Minibinder variants against a BON domain-containing protein

The target was a BON domain-containing protein from Pseudomonadota.

Target sequence: MKTMTSLTTLALAAALGLGSLASPAQAQTASSSEHSSSMGQAGSDAWITTKVKTELATTKGVSSTDISVQTVDGVVTLTGVLPTKVAVKKAVAAAQSIKGVKSVDDSGLKVK

Starting binder sequence: KFKLMAAMLIMGFLDRLETLVRRFKAGDDLRRIIRDYRRLIRDIDRGIRRMPDPEPRELLIELRRVIVEKLEEVEEALANQ

This is the structural model for those sequences.
């Protein structure tokens, strides 16, 4: 949230909705940092997350608002509750299609 | 690097899209949602014009397409009231 671009006439509203989402401590007990990653890792993981979220948003039958995406060292973790097993399969496939994804952890995806 | 900054920009637009989708599901005022979608489209168009790197620019273009699709869903819902 600190990197407000000066372009943000849209930030006129101070991006208020964003603040309410920043805190949900997704109970990430997973992946205590194991090792130092390759250089540029934080940027690469952030870029992978961005591409995965965009792909989910473009995937028919998958509501990207129902899925949290986290990427650590190329491993994408998907968490959320989806309406069907088909939606789960589509979400996993969408994440797997992104360059740089080493694996997709879908254990946090549930069907309602 | 430019990828981190581009990622933050794109994530900002994604967050705005997600907020509008949630407002639609929550039954908020459809006319206000449409207005806010149209503003989002104008803002992402500006971002596309100012993005020199082709890879993040392509992602913005894909995201714009989704935003337009979601706007059309809200417009259709309004027309059916």
């Amino acid at each position: 949230m600190k990197t407000m671009t000066s372009l943000t006439t849209l930030a006129l509203a101070a991006a208020l909705g964003l603040g309410s989402l920043a805190s949900p401590a997704q109970a990430q007990t997973a992946s205590s940092s194991e090792h130092s990653s390759s250089m540029g890792q934080a940027g690469s993981d952030a870029w992978i997350t961005t591409k995965v979220k965009t792909e989910l948003a473009t995937t028919k039958g998958v509501s990207s608002t129902d899925i949290s995406v986290q990427t650590v060292d190329g491993v994408v973790t998907l968490t959320g509750v989806l309406p069907t097993k088909v939606a789960v399969k589509k979400a996993v496939a969408a994440a797997q299609s992104i360059k740089g994804v080493k694996s997709v952890d879908d254990s946090g995806l549930k069907v309602k | 690097k430019f990828k981190l900054m581009a990622a933050m920009l794109i994530m900002g637009f994604l967050d705005r899209l997600e907020t509008l989708v949630r407002r639609f599901k929550a039954g908020d005022d459809l006319r206000r949602i449409i207005r806010d979608y149209r503003r989002l489209i104008r803002d992402i168009d500006r971002g596309i014009r100012r993005m020199p790197d082709p890879e993040p620019r392509e992602l913005l273009i894909e995201l714009r397409r989704v935003i337009v699709e979601k706007l059309e869903e809200v417009e259709e819902a309004l027309a059916n009231q």

All structures and binding effects described here were computed by a structure prediction model, and none was measured at the bench.

1. The first candidate carried R22->P in binder helix 1, where the arginine had no steady contact with the target. The result was a predicted loss, and the starting design remained the parent, the best design so far. The mutant could not be placed on the target with confidence. Proline lacks a backbone amide hydrogen and probably disturbed the helix.

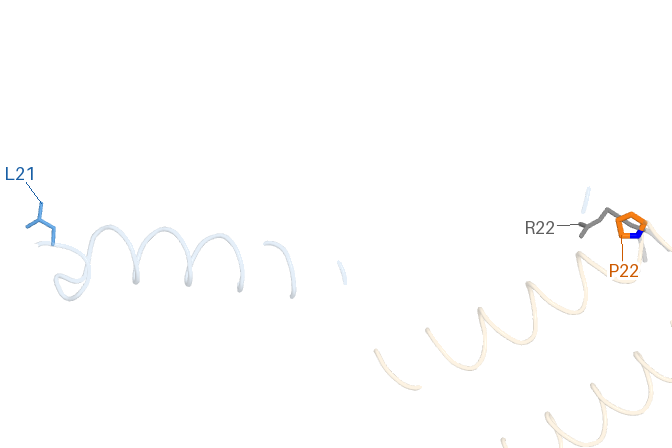
R22->P with target L21, showing the old side chain in gray, the new one in orange and the target in blue. Each close-up shows one of several predicted models, with close polar atoms joined by dashes; the text counts only contacts that most of the models share.

2. R50->I replaced a helix 2 arginine that made no lasting target contact. Predicted affinity was essentially unchanged, and the parent stayed. Isoleucine did not engage the target either, although binder K25 lost its hydrogen bond to target T65 and binder V66 left target A57.

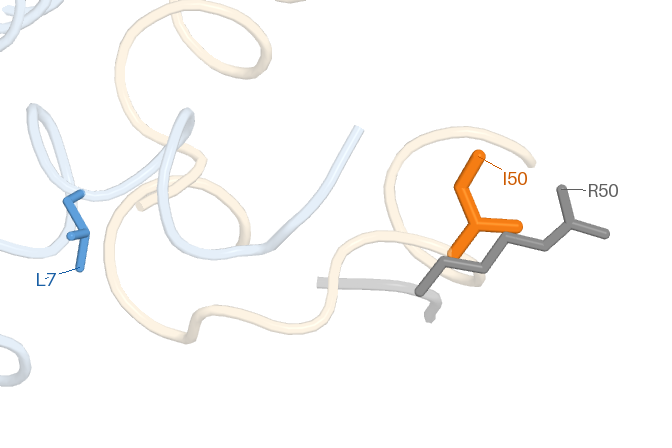
R50->I with target L7.

3. K3->M + M11->W + R16->F altered helix 1, where K3 lay against target W47, M11 touched target T50 and K53, and R16 had no steady partner. Predicted binding held level, and the set was dropped. M3 still met W47, W11 covered target T49 and T50 and hydrogen-bonded to the latter, and F16 stayed unengaged. Losses elsewhere, including the salt bridge from binder E18 to K53, may have offset the additions.

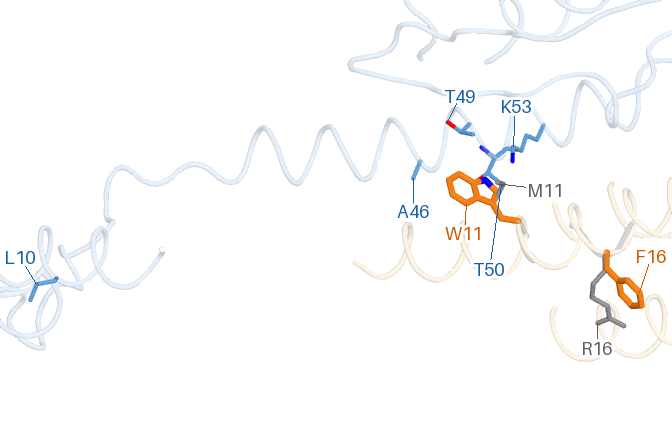
M11->W and R16->F with target L10, A46, T49, T50 and K53.

4. K25->R changed a helix 1 lysine that hydrogen-bonded to target S63 and T65. The mutation was expected to enhance affinity and was carried forward. Arginine kept both bonds and added a salt bridge to target D66, probably because its longer reach and broad guanidinium group can serve several partners at once.

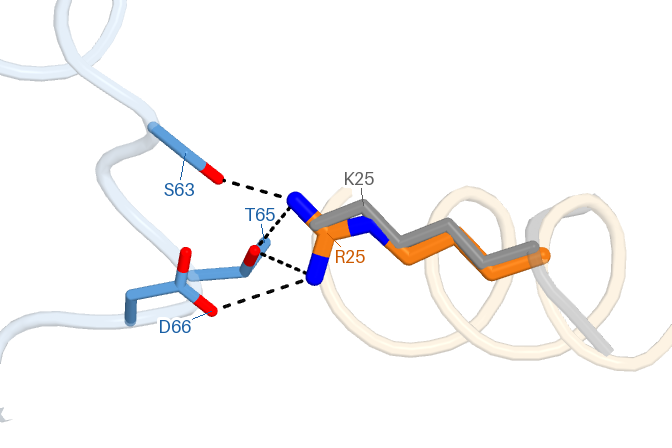
K25->R with target S63, T65 and D66.

5. M11->L + E18->D shortened two helix 1 side chains. M11 had rested on target T50 and K53, while E18 had paired with K53 and touched target T65. Predicted affinity rose sharply, making this candidate the parent. L11 retained T50, and D18 traded the salt bridge for a hydrogen bond to T65. Binder R22 also settled against T65, as binder R25 lost its bond there. The shorter residues may have seated the helix better, but their separate contributions were unresolved.

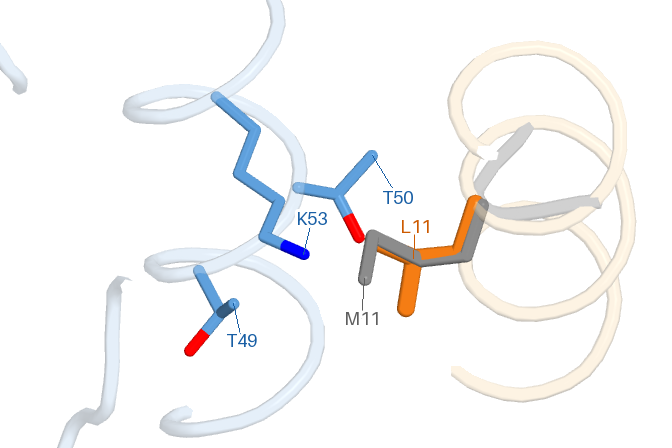
M11->L with target T49, T50 and K53.

6. R25->D reversed the charge of the residue that bonded to target S63 and paired with target D66. A large predicted loss ruled it out. Aspartate found no steady partner, binder D18 lost its bond to target T65, and binder R22 and V66 left target T65 and A57, respectively. Shorter reach and repulsion from D66 were plausible causes.

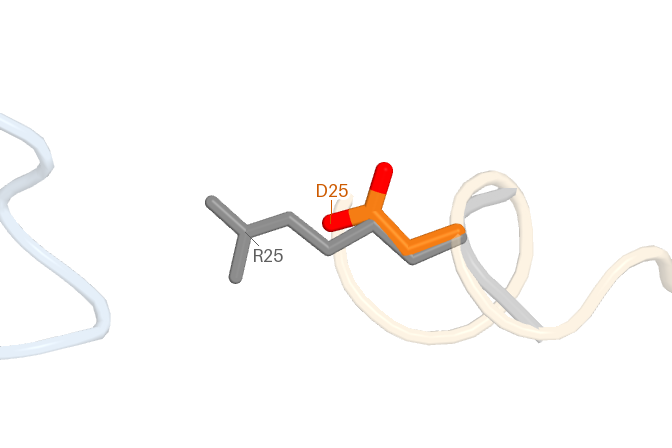
R25->D, with the old binder laid onto the new pose and no target residue close enough to draw.

7. V21->N put an amide where a helix 1 valine had only grazed target T65. Predicted affinity scarcely moved, so valine was retained. Asparagine hydrogen-bonded to T65, perhaps gaining no more than it cost to strip water from the amide.

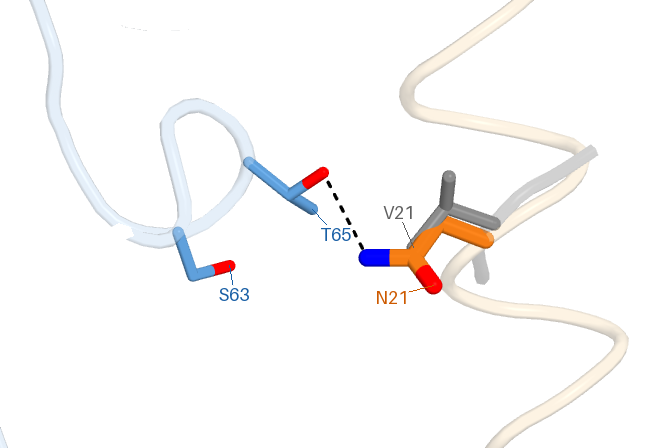
V21->N with target S63 and T65.

8. R25->N placed a neutral residue at the position that engaged target S63 and D66. It was predicted to diminish binding greatly and was discarded. Asparagine held neither partner, and the bond from binder D18 to target T65 vanished again. Since neutral and acidic replacements both fared poorly, losing arginine's reach and positive charge probably mattered more than repulsion.

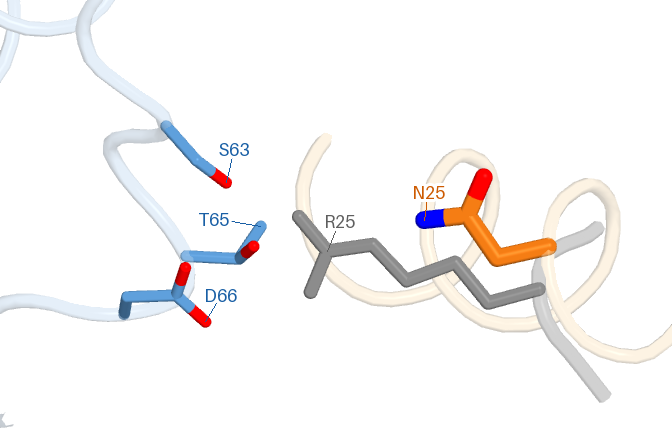
R25->N with target S63, T65 and D66.

9. L59->T replaced a helix 3 leucine lying against target W47 and K51. This brought a predicted gain and a new parent. Threonine hydrogen-bonded to K51 and touched target T54, while binder L4 reached target G43 and binder E55 lost its salt bridge to K51. A small polar side chain seemed to suit this partly polar patch.

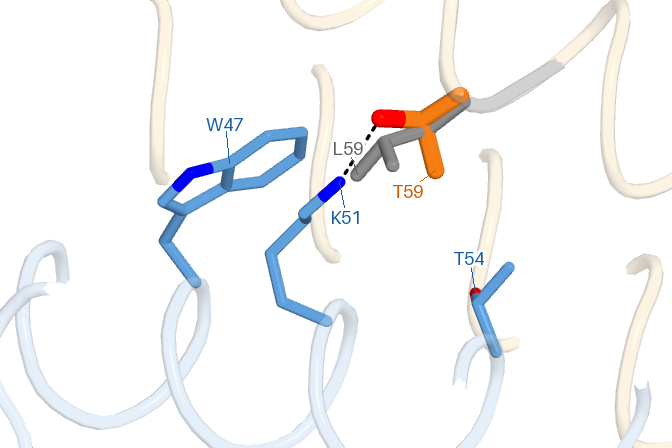
L59->T with target W47, K51 and T54, the old binder laid onto the new pose.

10. R50->Y + V66->I changed the unengaged helix 2 arginine and a helix 3 valine resting on target A57 and T58. Predicted affinity fell, and neither mutation was kept. Y50 made no steady contact and I66 kept valine's partners, while target T65 bonded to binder R25 instead of D18. Extra bulk at position 66 may have nudged the binder, though neither mutation was tried alone.

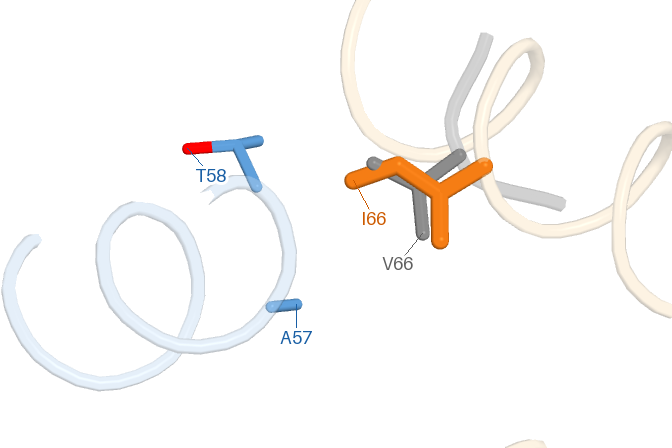
V66->I with target A57 and T58.

11. L14->W enlarged a helix 1 residue that leaned on target K53. The candidate was expected to reduce affinity severely and was set aside. Tryptophan spread over target K53, T54 and A57, but binder D18 and T59 lost their hydrogen bonds and binder V66 left target T58. The bulky ring probably gained its contacts by displacing more useful ones.

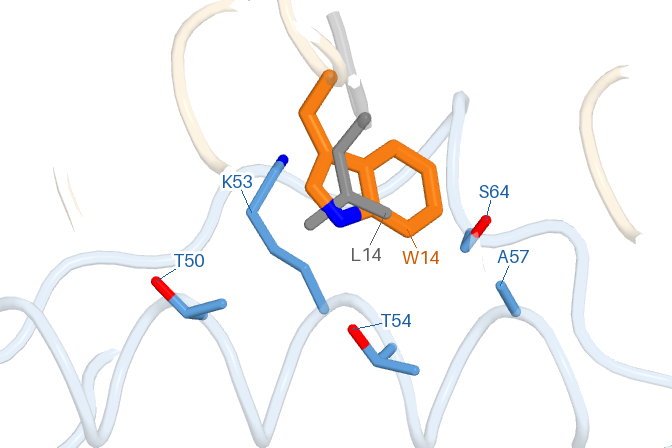
L14->W with target T50, K53, T54, A57 and S64.

12. K1->D + E62->K reversed two charges. The terminal K1 had no steady partner, whereas E62 in helix 3 sat near the like-charged target E55. The pair was predicted to boost binding and entered the parent. D1 stayed free, and K62 brushed target T54, E55 and T58. The binder's own E55 regained its salt bridge to target K51, while binder T59 lost its bond there and binder L4 left target G43. Relief of repulsion was a likely explanation, although position 62 was not tested separately.

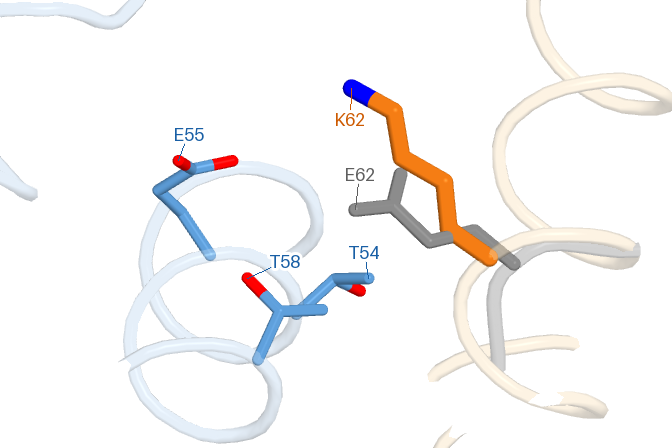
E62->K with target T54, E55 and T58.

13. E55->L removed the binder's helix 3 glutamate that paired with target K51 and both touched and hydrogen-bonded to target W47. A predicted loss followed, leaving the parent in place. Leucine only skimmed W47 and could form neither polar interaction, suggesting that the carboxylate was worth more here than a hydrophobic surface.

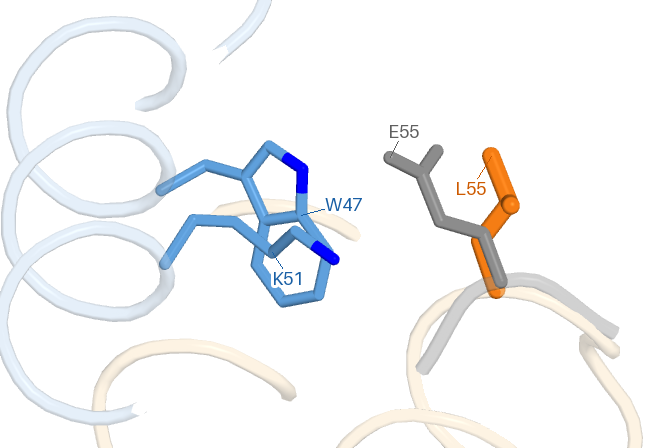
E55->L with target W47 and K51.

14. A7->S + L14->V + K62->Q involved both contacting helices. A7 had nestled against target A46 and W47, L14 had met target K53, and K62 had lightly touched target T54, E55 and T58. Predicted affinity fell steeply, and the set was rejected. S7 hydrogen-bonded to target T50 but left W47, V14 and Q62 kept the earlier partners, and binder D18 lost its bond to target T65. Poorer nonpolar packing along helix 1 may have contributed, but no single mutation could be blamed.

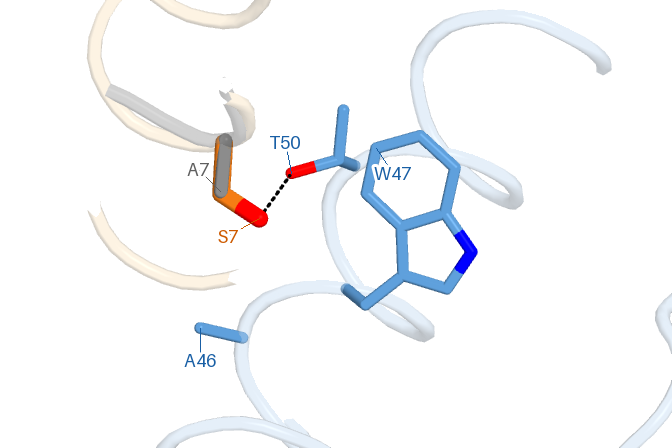
A7->S with target A46, W47 and T50, the old binder laid onto the new pose.

15. E55->L + T59->E + R65->Y altered helix 3, where E55 engaged target W47 and K51, T59 touched target W47 and T54, and R65 had no steady contact. The predicted loss was large, and the parent stood. L55 again barely reached W47, and Y65 remained unengaged. E59 kept threonine's partners, paired with K51 and hydrogen-bonded to T54. E55->L had been unfavorable alone, but the contacts did not explain the deeper drop.

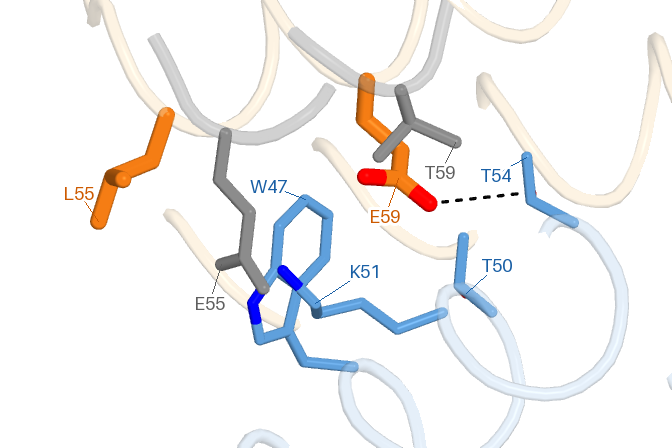
T59->E and E55->L with target W47, T50, K51 and T54.

16. K3->I + A6->I + L63->V introduced three branched side chains. In helix 1, K3 had lain on target W47 and A6 had grazed it, while L63 in helix 3 had just reached target T54. Predicted affinity rose, and all three were adopted. I3 spanned target G43 and W47, I6 remained marginal, and V63 settled onto T54, although binder E55 lost its hydrogen bond to W47. Closer nonpolar packing probably helped, with each mutation's share unknown.

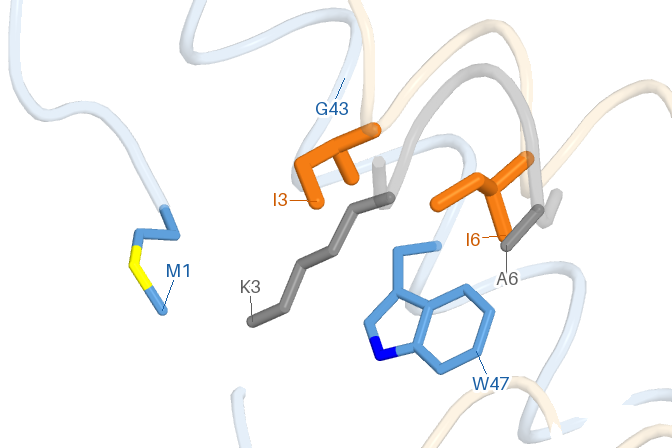
K3->I and A6->I with target M1, G43 and W47.

17. I6->V + P56->I changed two neighbors of target W47, which I6 touched faintly and P56 in helix 3 more fully. Predicted binding stayed about the same, so the parent was kept. The pose shifted, yet both replacements met W47 much as before, suggesting some tolerance among nonpolar residues here.

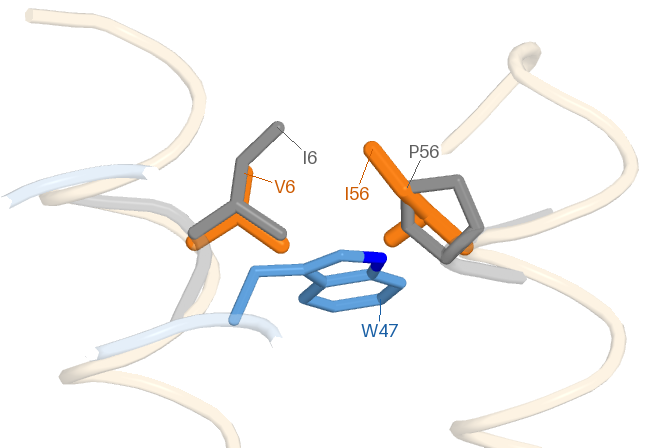
P56->I and I6->V with target W47, the old binder laid onto the new pose.

The best design overall was candidate 16, with a confidently modelled interface and a large predicted gain over the start. It carried K1->D + K3->I + A6->I + M11->L + E18->D + K25->R + L59->T + E62->K + L63->V.

Final binder sequence: DFILMIAMLILGFLDRLDTLVRRFRAGDDLRRIIRDYRRLIRDIDRGIRRMPDPEPRETLIKVRRVIVEKLEEVEEALANQ

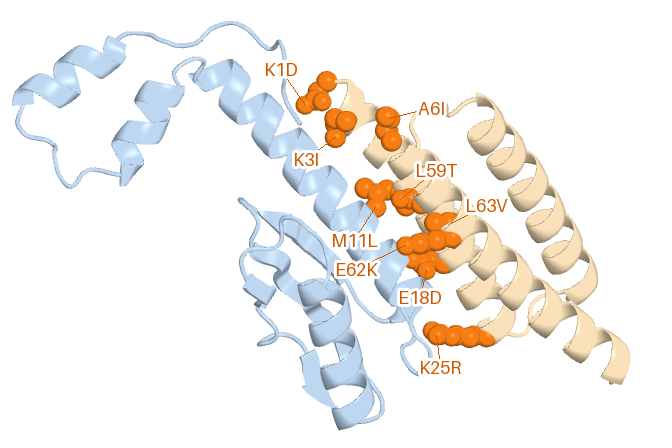
The final complex, with the target pale blue, the binder pale orange and side chains that differ from the start as orange spheres.

The predictions favored a binder that engaged this target through helices 1 and 3. At one end, nonpolar I3, A7, I10 and P56 surrounded target W47, with binder E55 pairing with target K51. Across the middle, modestly sized L11, L14, T59, V63 and V66 covered target T50, K53, T54, A57 and T58. At the other end, the preferred residues were a short acid, D18, bonded to target T65, and a long base, R25, reaching target S63 and D66. Single mutations supported R25, T59, E55 and L14 most directly, while the other preferences rested on combined changes or modelled contacts.

The predictions disfavored proline at binder position 22, short residues at 25, tryptophan at 14 and leucine at 55. Added contacts did not reliably raise predicted affinity, and every candidate that gave up the hydrogen bond from binder D18 to target T65 showed a predicted loss.